# Mutations in a minibinder against pseudouridine-5-phosphate glycosidase

The target was bacterial pseudouridine-5-phosphate glycosidase.

Target sequence: MVIAAMAGIRIFATGGIGGVHRGAETSFDVSADLQELAQTSVAVVCAGAKSILDLRLTMEYLETHGVPVIGYQTDRLPAFFTRRSVVPVNYRLDSTAEMARVLHAKWAMGLQGGVVIANPIPQEFAMPEMEIDAAIGEALEDAQRQGIGGKETTPFLLSRVNALTGGNSLTANIALVLNNARLASGVARELAALA

Starting binder sequence: GVEYLLLHVADGRWVAVLEDFSEEDAEGLADLVDFVVFARVDEDGRIISFVARDDEVEIFRSTDLEEVSRAAREYRASR

Predicted complex (target, then binder):
């Protein structure tokens, strides 16, 4: 995944950041996205970490490496297909103007490292927590039965969750990426006004 | 290769969408930006070229984002 500040671009939108897989405390398997965020002075708007990841370990990694997680109109980290998790964000801001002022100040001071802007999936596309948890559980069992591991885990689980939800997870994924791009565009517009 | 959508929001400000969405998938973004550019990348994540399009028709491509941006602006102004 390319997160580098190519051609001076500092604001990015994606569906969800990569994270710390369940069991990573024994395998040290950490997403390259997290390592890149720790070293690149960019802002990434996302719907949290992908729902198959360990949200608490992902937040601990970001905190350890000085990457703040700011909830947009939320005090809880979104869990990709669901709007809220039990994991709190570091900060909450409620407007693109506030977001832009924070980024402007951070970059003017030359502070290194990325910022995550966690933006919950639109309510109308959010999926019931019980349905998603059940689908993830079944997908994890399927992965174990088929010997799926390593780099193949995430694509396999997302595909199985989509099949188990009747295509709803694909629709939700598209919706949350567009929602993140809209927020990111608003932040970028506000940043341009501050210049 | 993969193409990422670059949204031109204001002079000097861009947003990169880090999913390989098609133009059709990005339909709801047209009223938020003044134009879009596509970044083609290789498997190492390096940008090969930038491409400006109008309704899937290529207008201009270059390895220089500023050249593509200028071409897109001139095209839009001539319409």
């Amino acid at each position: 995944m390319v997160i580098a500040a190519m051609a001076g671009i500092r604001i990015f939108a994606t569906g969800g950041i990569g994270g710390v897989h369940r069991g990573a405390e024994t395998s040290f398997d950490v997403s390259a996205d997290l390592q890149e965020l720790a070293q690149t002075s960019v802002a990434v708007v996302c719907a949290g970490a992908k729902s198959i990841l360990d949200l608490r370990l992902t937040m601990e990694y970001l905190e350890t490496h000085g990457v703040p997680v700011i909830g947009y109109q939320t005090d809880r980290l979104p869990a990709f297909f669901t709007r809220r998790s039990v994991v709190p964000v570091n900060y909450r801001l409620d407007s693109t103007a506030e977001m832009a002022r924070v980024l402007h100040a951070k970059w003017a001071m030359g502070l290194q490292g990325g910022v995550v802007i966690a933006n919950p999936i639109p309510q109308e596309f959010a999926m019931p927590e019980m349905e998603i948890d059940a689908a993830i559980g079944e997908a994890l069992e399927d992965a174990q039965r088929q010997g799926i591991g390593g780099k193949e885990t995430t694509p396999f689980l997302l595909s199985r969750v989509n099949a188990l939800t009747g295509g709803n997870s694909l629709t939700a994924n598209i919706a949350l990426v567009l929602n993140n791009a809209r927020l990111a565009s608003g932040v970028a517009r506000e940043l341009a006004a501050l210049a | 290769g993969v193409e990422y959508l670059l949204l031109h929001v204001a002079d000097g400000r861009w947003v990169a969408v880090l999913e390989d969405f098609s133009e059709e998938d990005a339909e709801g973004l047209a009223d938020l930006v003044d134009f879009v550019v596509f970044a083609r990348v290789d498997e190492d994540g390096r940008i090969i070229s930038f491409v400006a399009r109008d309704d899937e028709v290529e207008i201009f491509r270059s390895t220089d984002l500023e050249e593509v941006s200028r071409a897109a602006r001139e095209y839009r102004a001539s319409r």

All structures and outcomes reported here were computed, and none was measured.

## Step 1: V15L and L29Q

In the starting design, which served as the first reference, Val15 on strand 2 lay against target Ile11 and Ala184, and Leu29 on helix 1 against target Leu178 and Ala181. With V15L and L29Q, predicted binding was far weaker, and both were dropped. The binder could no longer be placed reliably on the target. Leucine may have crowded the valine site, or glutamine may have suited the nonpolar patch poorly.

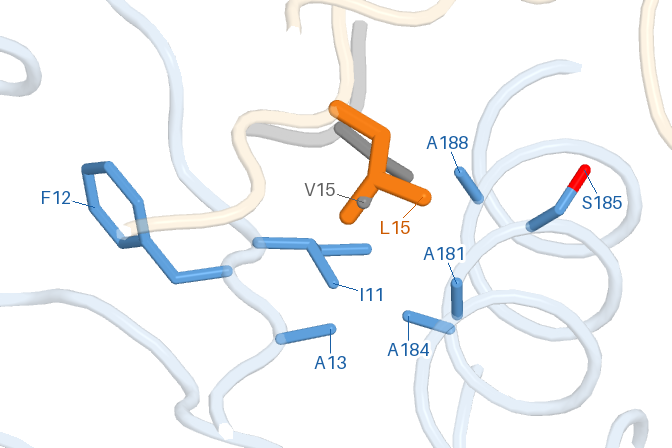
V15L (old side chain gray, new orange) with target residues in blue, including Ile11, Ala184 and Ala188. Throughout, dashed lines are the polar contacts of just the one model drawn; some don't hold up in repeat predictions, and the text doesn't count them.

## Step 2: R13V, F21D and A26L

Binder Arg13 on strand 2 touched target Leu191 and Ala192, loop residue Phe21 covered target Val177 and Leu178, and Ala26 on helix 1 had no stable contact. R13V, F21D and A26L left predicted binding essentially unchanged, so the reference stayed. Val13 met target Ala188 and Ala192, while Asp21 and Leu26 made no lasting contact. Either the Phe21 ring was dispensable here, or another mutation offset its loss.

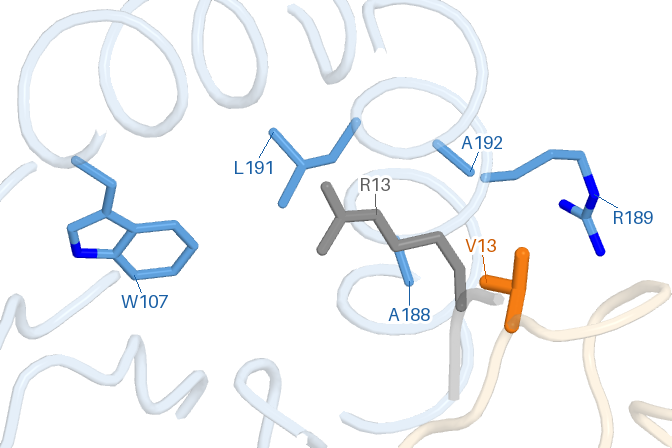
R13V with target Ala188, Leu191 and Ala192.

## Step 3: R13Q and A72V

R13Q replaced the same arginine beside target Leu191 and Ala192, and A72V altered a helix 2 position off the interface. Predicted binding improved, and this design became the reference. Gln13 kept both contacts and added target Ala188, whereas Val72 remained uninvolved. A shorter, neutral side chain plausibly fitted this nonpolar end of the target helix better, although an indirect effect of Val72 could not be excluded.

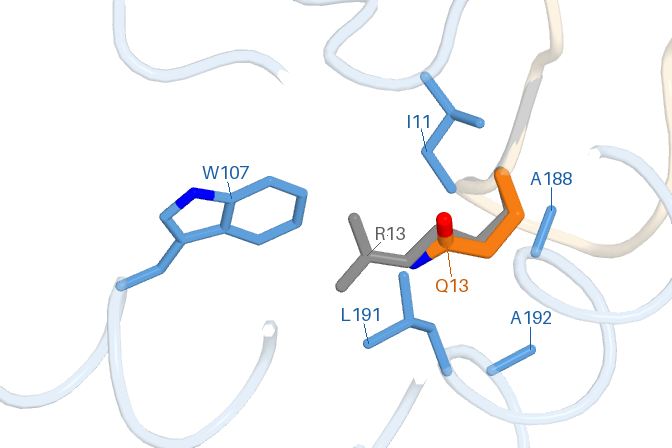
R13Q with target Ala188, Leu191 and Ala192.

## Step 4: Q13V and W14L

Q13V and W14L changed neighbors on strand 2, where Gln13 contacted target Ala188, Leu191 and Ala192, and Trp14 rested on target Ile9. Predicted binding was sharply reduced, and neither was kept. Val13 did not reach target Leu191, while Leu14 still touched Ile9. Because valine had been tolerated in step 2, loss of the broad tryptophan ring was the likelier cause, though giving up glutamine may also have mattered.

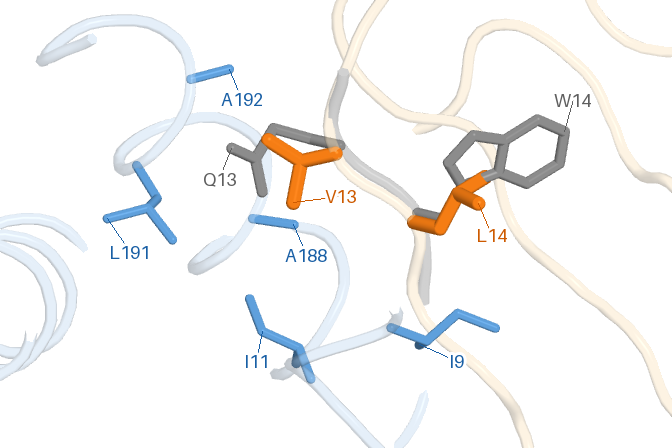
Q13V and W14L with target Ile9, Ala188, Leu191 and Ala192.

## Step 5: A16L, L29E and L65F

Binder Ala16 on strand 2 formed backbone hydrogen bonds with target Ile11 and Ala13 and lay against Phe12. Binder Leu29 touched target Ala181, and Leu65 on helix 2 grazed target Ile9. Together, A16L, L29E and L65F gave weaker predicted binding and were discarded.

Leu16 retained the alanine's contacts, Glu29 traded target Ala181 for a salt bridge to Arg182, and Phe65 settled against target Met6 and Ile9. These contacts did not readily explain the decline. Crowding at position 16 and the cost of partly burying a charge at 29 were both possible.

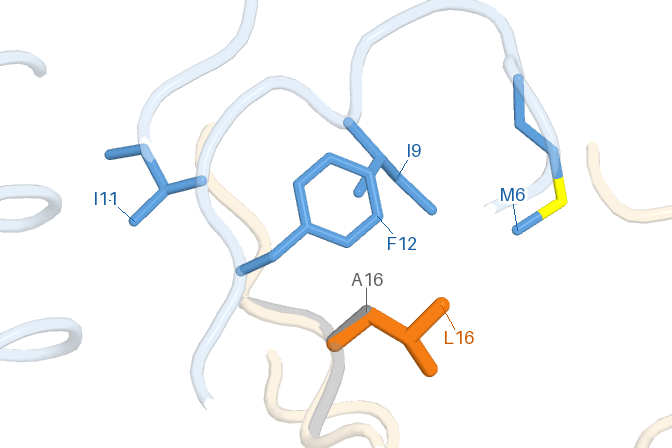
A16L with target Met6, Ile9, Ile11 and Phe12.

## Step 6: D11G

D11G removed a binder loop side chain that had no persistent contact with the target. Predicted binding was stronger, and the mutation was carried forward. Gly11 only brushed target Ala192. Elsewhere, binder Tyr4 gained contact with target Val2 and binder Glu19 with target Gly15, while binder Leu32 shifted its packing from target Arg182 to Arg189 and lost a backbone hydrogen bond. The benefit was probably indirect: glycine allows backbone angles that may have eased the turn between strands 1 and 2.

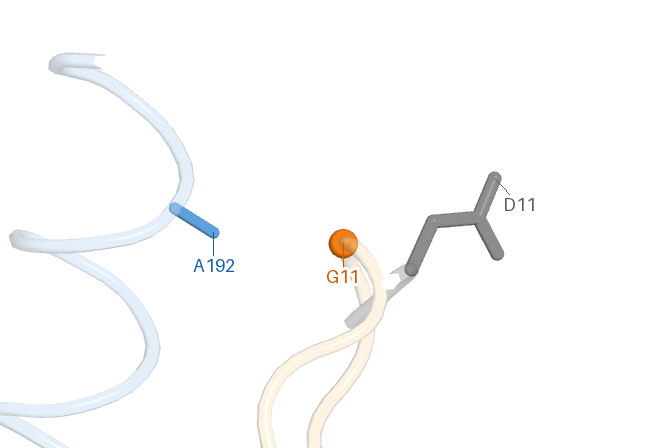
D11G with target Ala192.

## Step 7: S22T, G28K and I47V

In the binder's loops, Ser22 had no stable contact and Ile47 touched target Met6. On helix 1, the Gly28 backbone hydrogen-bonded to target Arg182. S22T, G28K and I47V improved predicted binding, and all three entered the reference.

Lys28 preserved the hydrogen bond and added packing against target Leu178. Thr22 stayed off the target, and Val47 skimmed target Ala5 and Met6. Lysine offered the simplest explanation, since its long aliphatic stem can cover a leucine and it favors a helix more than glycine does, but it was not tested alone.

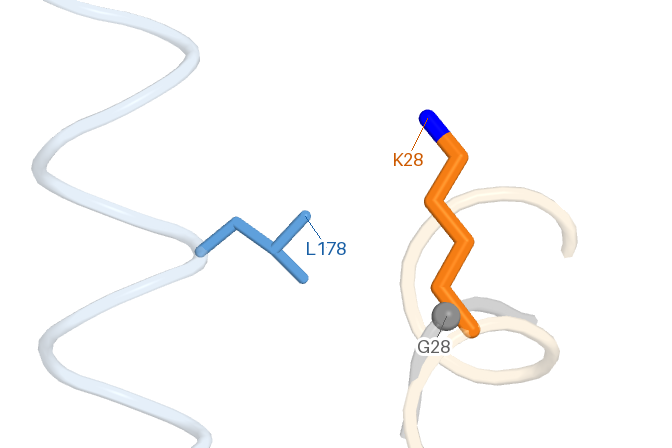
G28K with target Leu178.

## Step 8: L29E and L32R

L29E and L32R put charges in place of two binder leucines. Leu29 had contacted target Leu178, Ala181 and Arg182, and loop residue Leu32 had lain along target Ser185, Gly186 and Arg189. Predicted binding was reduced, so the leucines stayed.

Glu29 again paired with target Arg182, but binder Asp31 lost its own salt bridge to that residue, and Arg32 sat close to target Arg182 and Arg189. Charge repulsion and lost nonpolar packing probably outweighed the new ion pair.

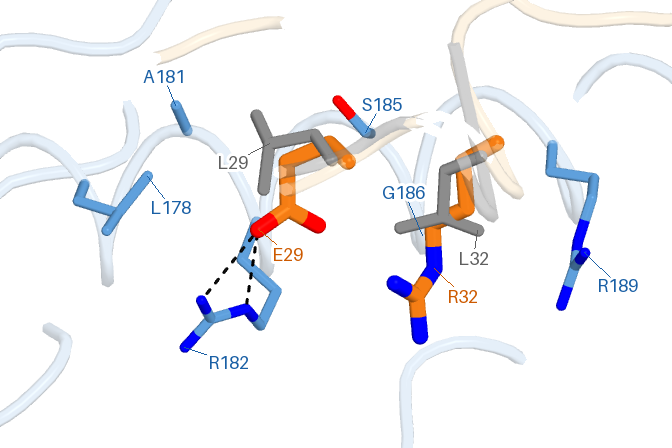
L32R and L29E with target Leu178, Arg182, Ser185 and Arg189.

## Step 9: Y4K and E27R

Binder Tyr4 on strand 1 lay against target Val2 and Met6, while Glu27 on helix 1 had no regular partner on the target. After Y4K and E27R, predicted binding was about the same, and the reference was retained. Neither new side chain engaged the target, and binder Leu18 picked up target Met1. The tyrosine's contacts therefore appeared to be minor or easily compensated.

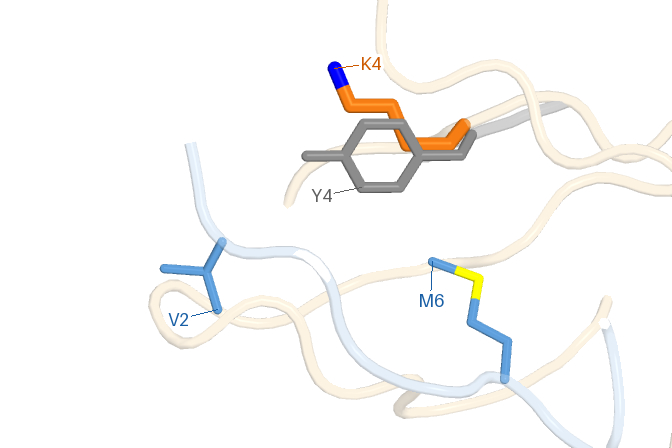
Y4K with target Val2 and Met6.

## Step 10: V47I

V47I restored the original residue where binder Val47 lightly touched target Ala5 and Met6. Predicted binding was effectively unchanged, and valine was kept. Ile47 reached target Ile3, while binder Tyr4 and Leu6 lost contact with target Val2 and Met6, respectively. This isolated reversal suggested that I47V had contributed little in step 7.

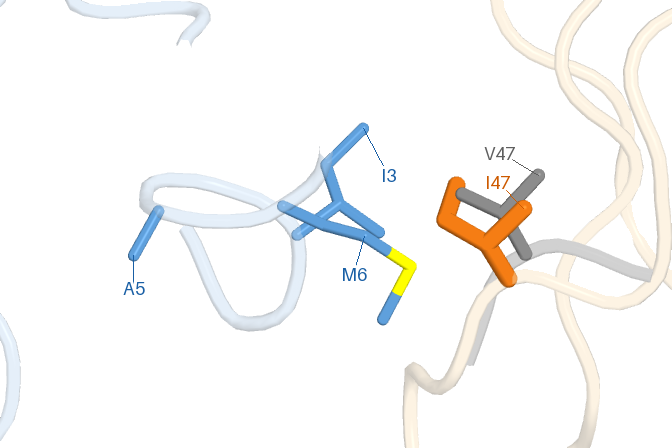
V47I with target Ile3, Ala5 and Met6.

## Step 11: Q13R, F21L and V47I

This step combined V47I with Q13R, at the binder position facing target Ala188, Leu191 and Ala192, and F21L, whose original ring spanned target Val177, Leu178 and Ala181. The result was weaker predicted binding, and the reference stood.

Arg13 kept the glutamine's partners, Leu21 held only target Val177, and Ile47 met target Ala5 and Met6. Since V47I alone had been neutral, the other two were implicated. A penalty for arginine would agree with step 3. Reduced coverage at position 21 may have added to it, although losing the ring had been tolerated in step 2.

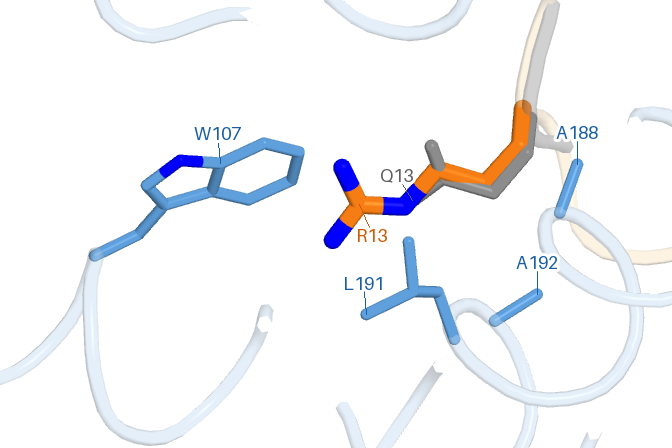
Q13R with target Trp107, Ala188, Leu191 and Ala192.

## Step 12: A16N and L32N

A16N and L32N introduced amides at binder Ala16, which paired with the target strand from Ile11 to Ala13, and binder Leu32, which covered target Ser185, Gly186 and Arg189. Predicted binding was much weaker, and the pair was rejected.

Asn16 maintained the backbone pairing. Asn32 hydrogen-bonded to target Arg189 but left Gly186, and the salt bridge from binder Asp31 to target Arg182 disappeared. Stripping water from a polar group at either site may have cost more than the new bond returned.

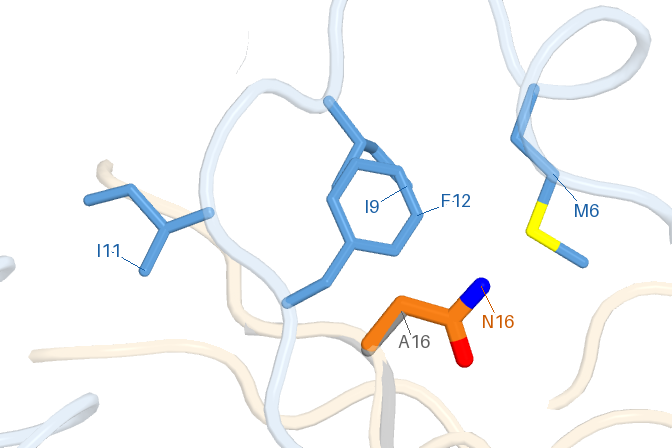
A16N with target Met6, Ile9, Ile11 and Phe12.

## Step 13: V17E and F21I

Binder Val17 on strand 2 made glancing contact with target Ala13, Val177 and Ala181, next to the patch under binder Phe21. V17E and F21I greatly reduced predicted binding and were not adopted. No dependable bound arrangement emerged, so new contacts could not be assigned. As position 21 had accepted even aspartate, a charge at the nonpolar site around position 17 was the more probable cause.

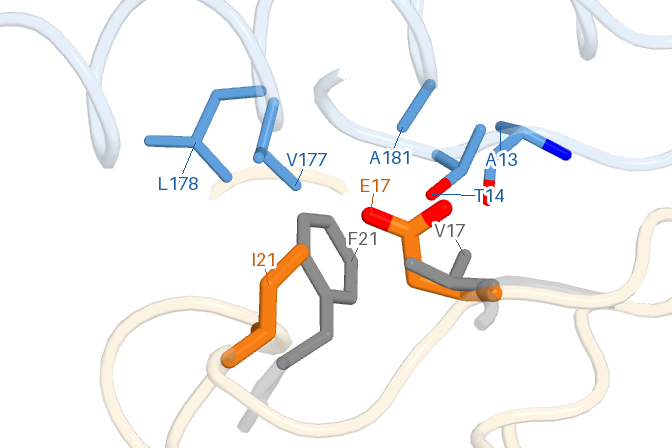
F21I and V17E with target Ala13, Val177, Leu178 and Ala181.

## Step 14: V9H and L18W

Binder Val9 on strand 1 sat against target Ser185, Ala188 and Arg189. Loop residue Leu18 touched target Ile3 and Phe12 and shared a backbone hydrogen bond with Ala13. With V9H and L18W, predicted binding was far weaker, leaving the reference in place.

His9 hydrogen-bonded to target Ser185 but lost Arg189. Trp18 kept the backbone bond and added one to target Thr14, yet exchanged Ile3 and Phe12 for Met1. One or both replacements may have been too bulky for the original site.

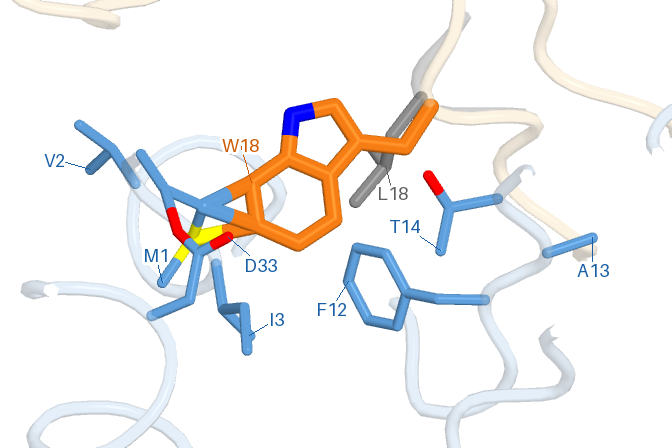
L18W with target Met1, Ile3, Phe12, Ala13 and Thr14.

## Step 15: E19F, V41F and V47P

Binder loop residue Glu19 hydrogen-bonded to target Thr14 and the Gly15 backbone and also touched Val177. Val41 on strand 3 grazed target Met6, as did Val47. Predicted binding was strongly reduced by E19F, V41F and V47P, and none was retained.

Phe19 and Pro47 had no sustained target contact, Phe41 reached target Ile3, and binder Leu18 came away from target Phe12. Losing the glutamate's hydrogen bonds was a likely cause, though added bulk at 41 or a stiffened loop at 47 could have contributed.

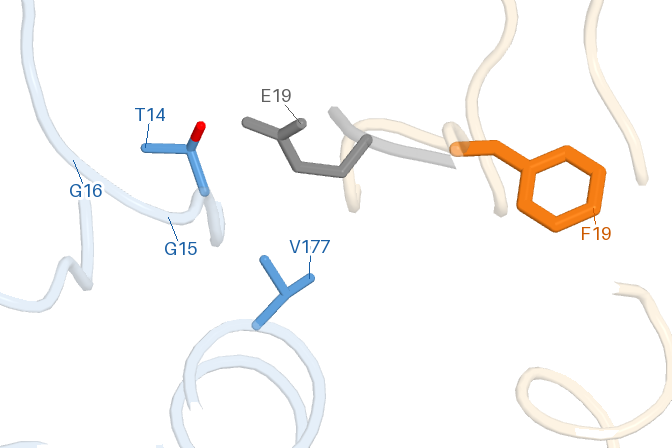
E19F with target Thr14, Gly15, Gly16 and Val177.

## Final design and target preferences

The best design was the reference set in step 7, carrying D11G, R13Q, S22T, G28K, I47V and A72V. Its predicted binding was far stronger than that of the starting design, and its interface was modelled with confidence.

Final binder sequence: GVEYLLLHVAGGQWVAVLEDFTEEDAEKLADLVDFVVFARVDEDGRVISFVARDDEVEIFRSTDLEEVSRAVREYRASR

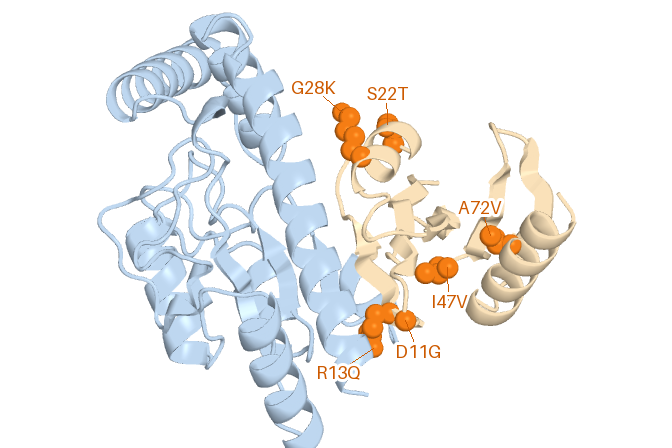
The final complex, with the target pale blue, the binder pale orange and side chains that differ from the start as orange spheres.

The predictions favored a binder whose backbone at positions 16 and 18 paired with target Ile11 and Ala13, while Val9, Val15, Leu29 and Leu32 covered the target helix from Leu178 to Arg189. They also favored a small residue at 16, nonpolar residues of modest size at 17 and 18, Trp14 against target Ile9, and Glu19 hydrogen-bonding to target Thr14 and Gly15. Most of these preferences were inferred from combined mutations.

Predicted gains accompanied changes around this core: glycine in the turn at 11, neutral glutamine at 13 and lysine at 28, with only the glycine tested alone. Position 4 appeared tolerant, and 47 accepted valine or isoleucine. The predictions argued against enlarging closely fitted side chains, placing polar or charged groups at 16, 17, 29 or 32, and especially crowding target Arg182 and Arg189 with a positive side chain at 32. Designs that traded nonpolar packing for a new hydrogen bond or salt bridge repeatedly had weaker predicted binding.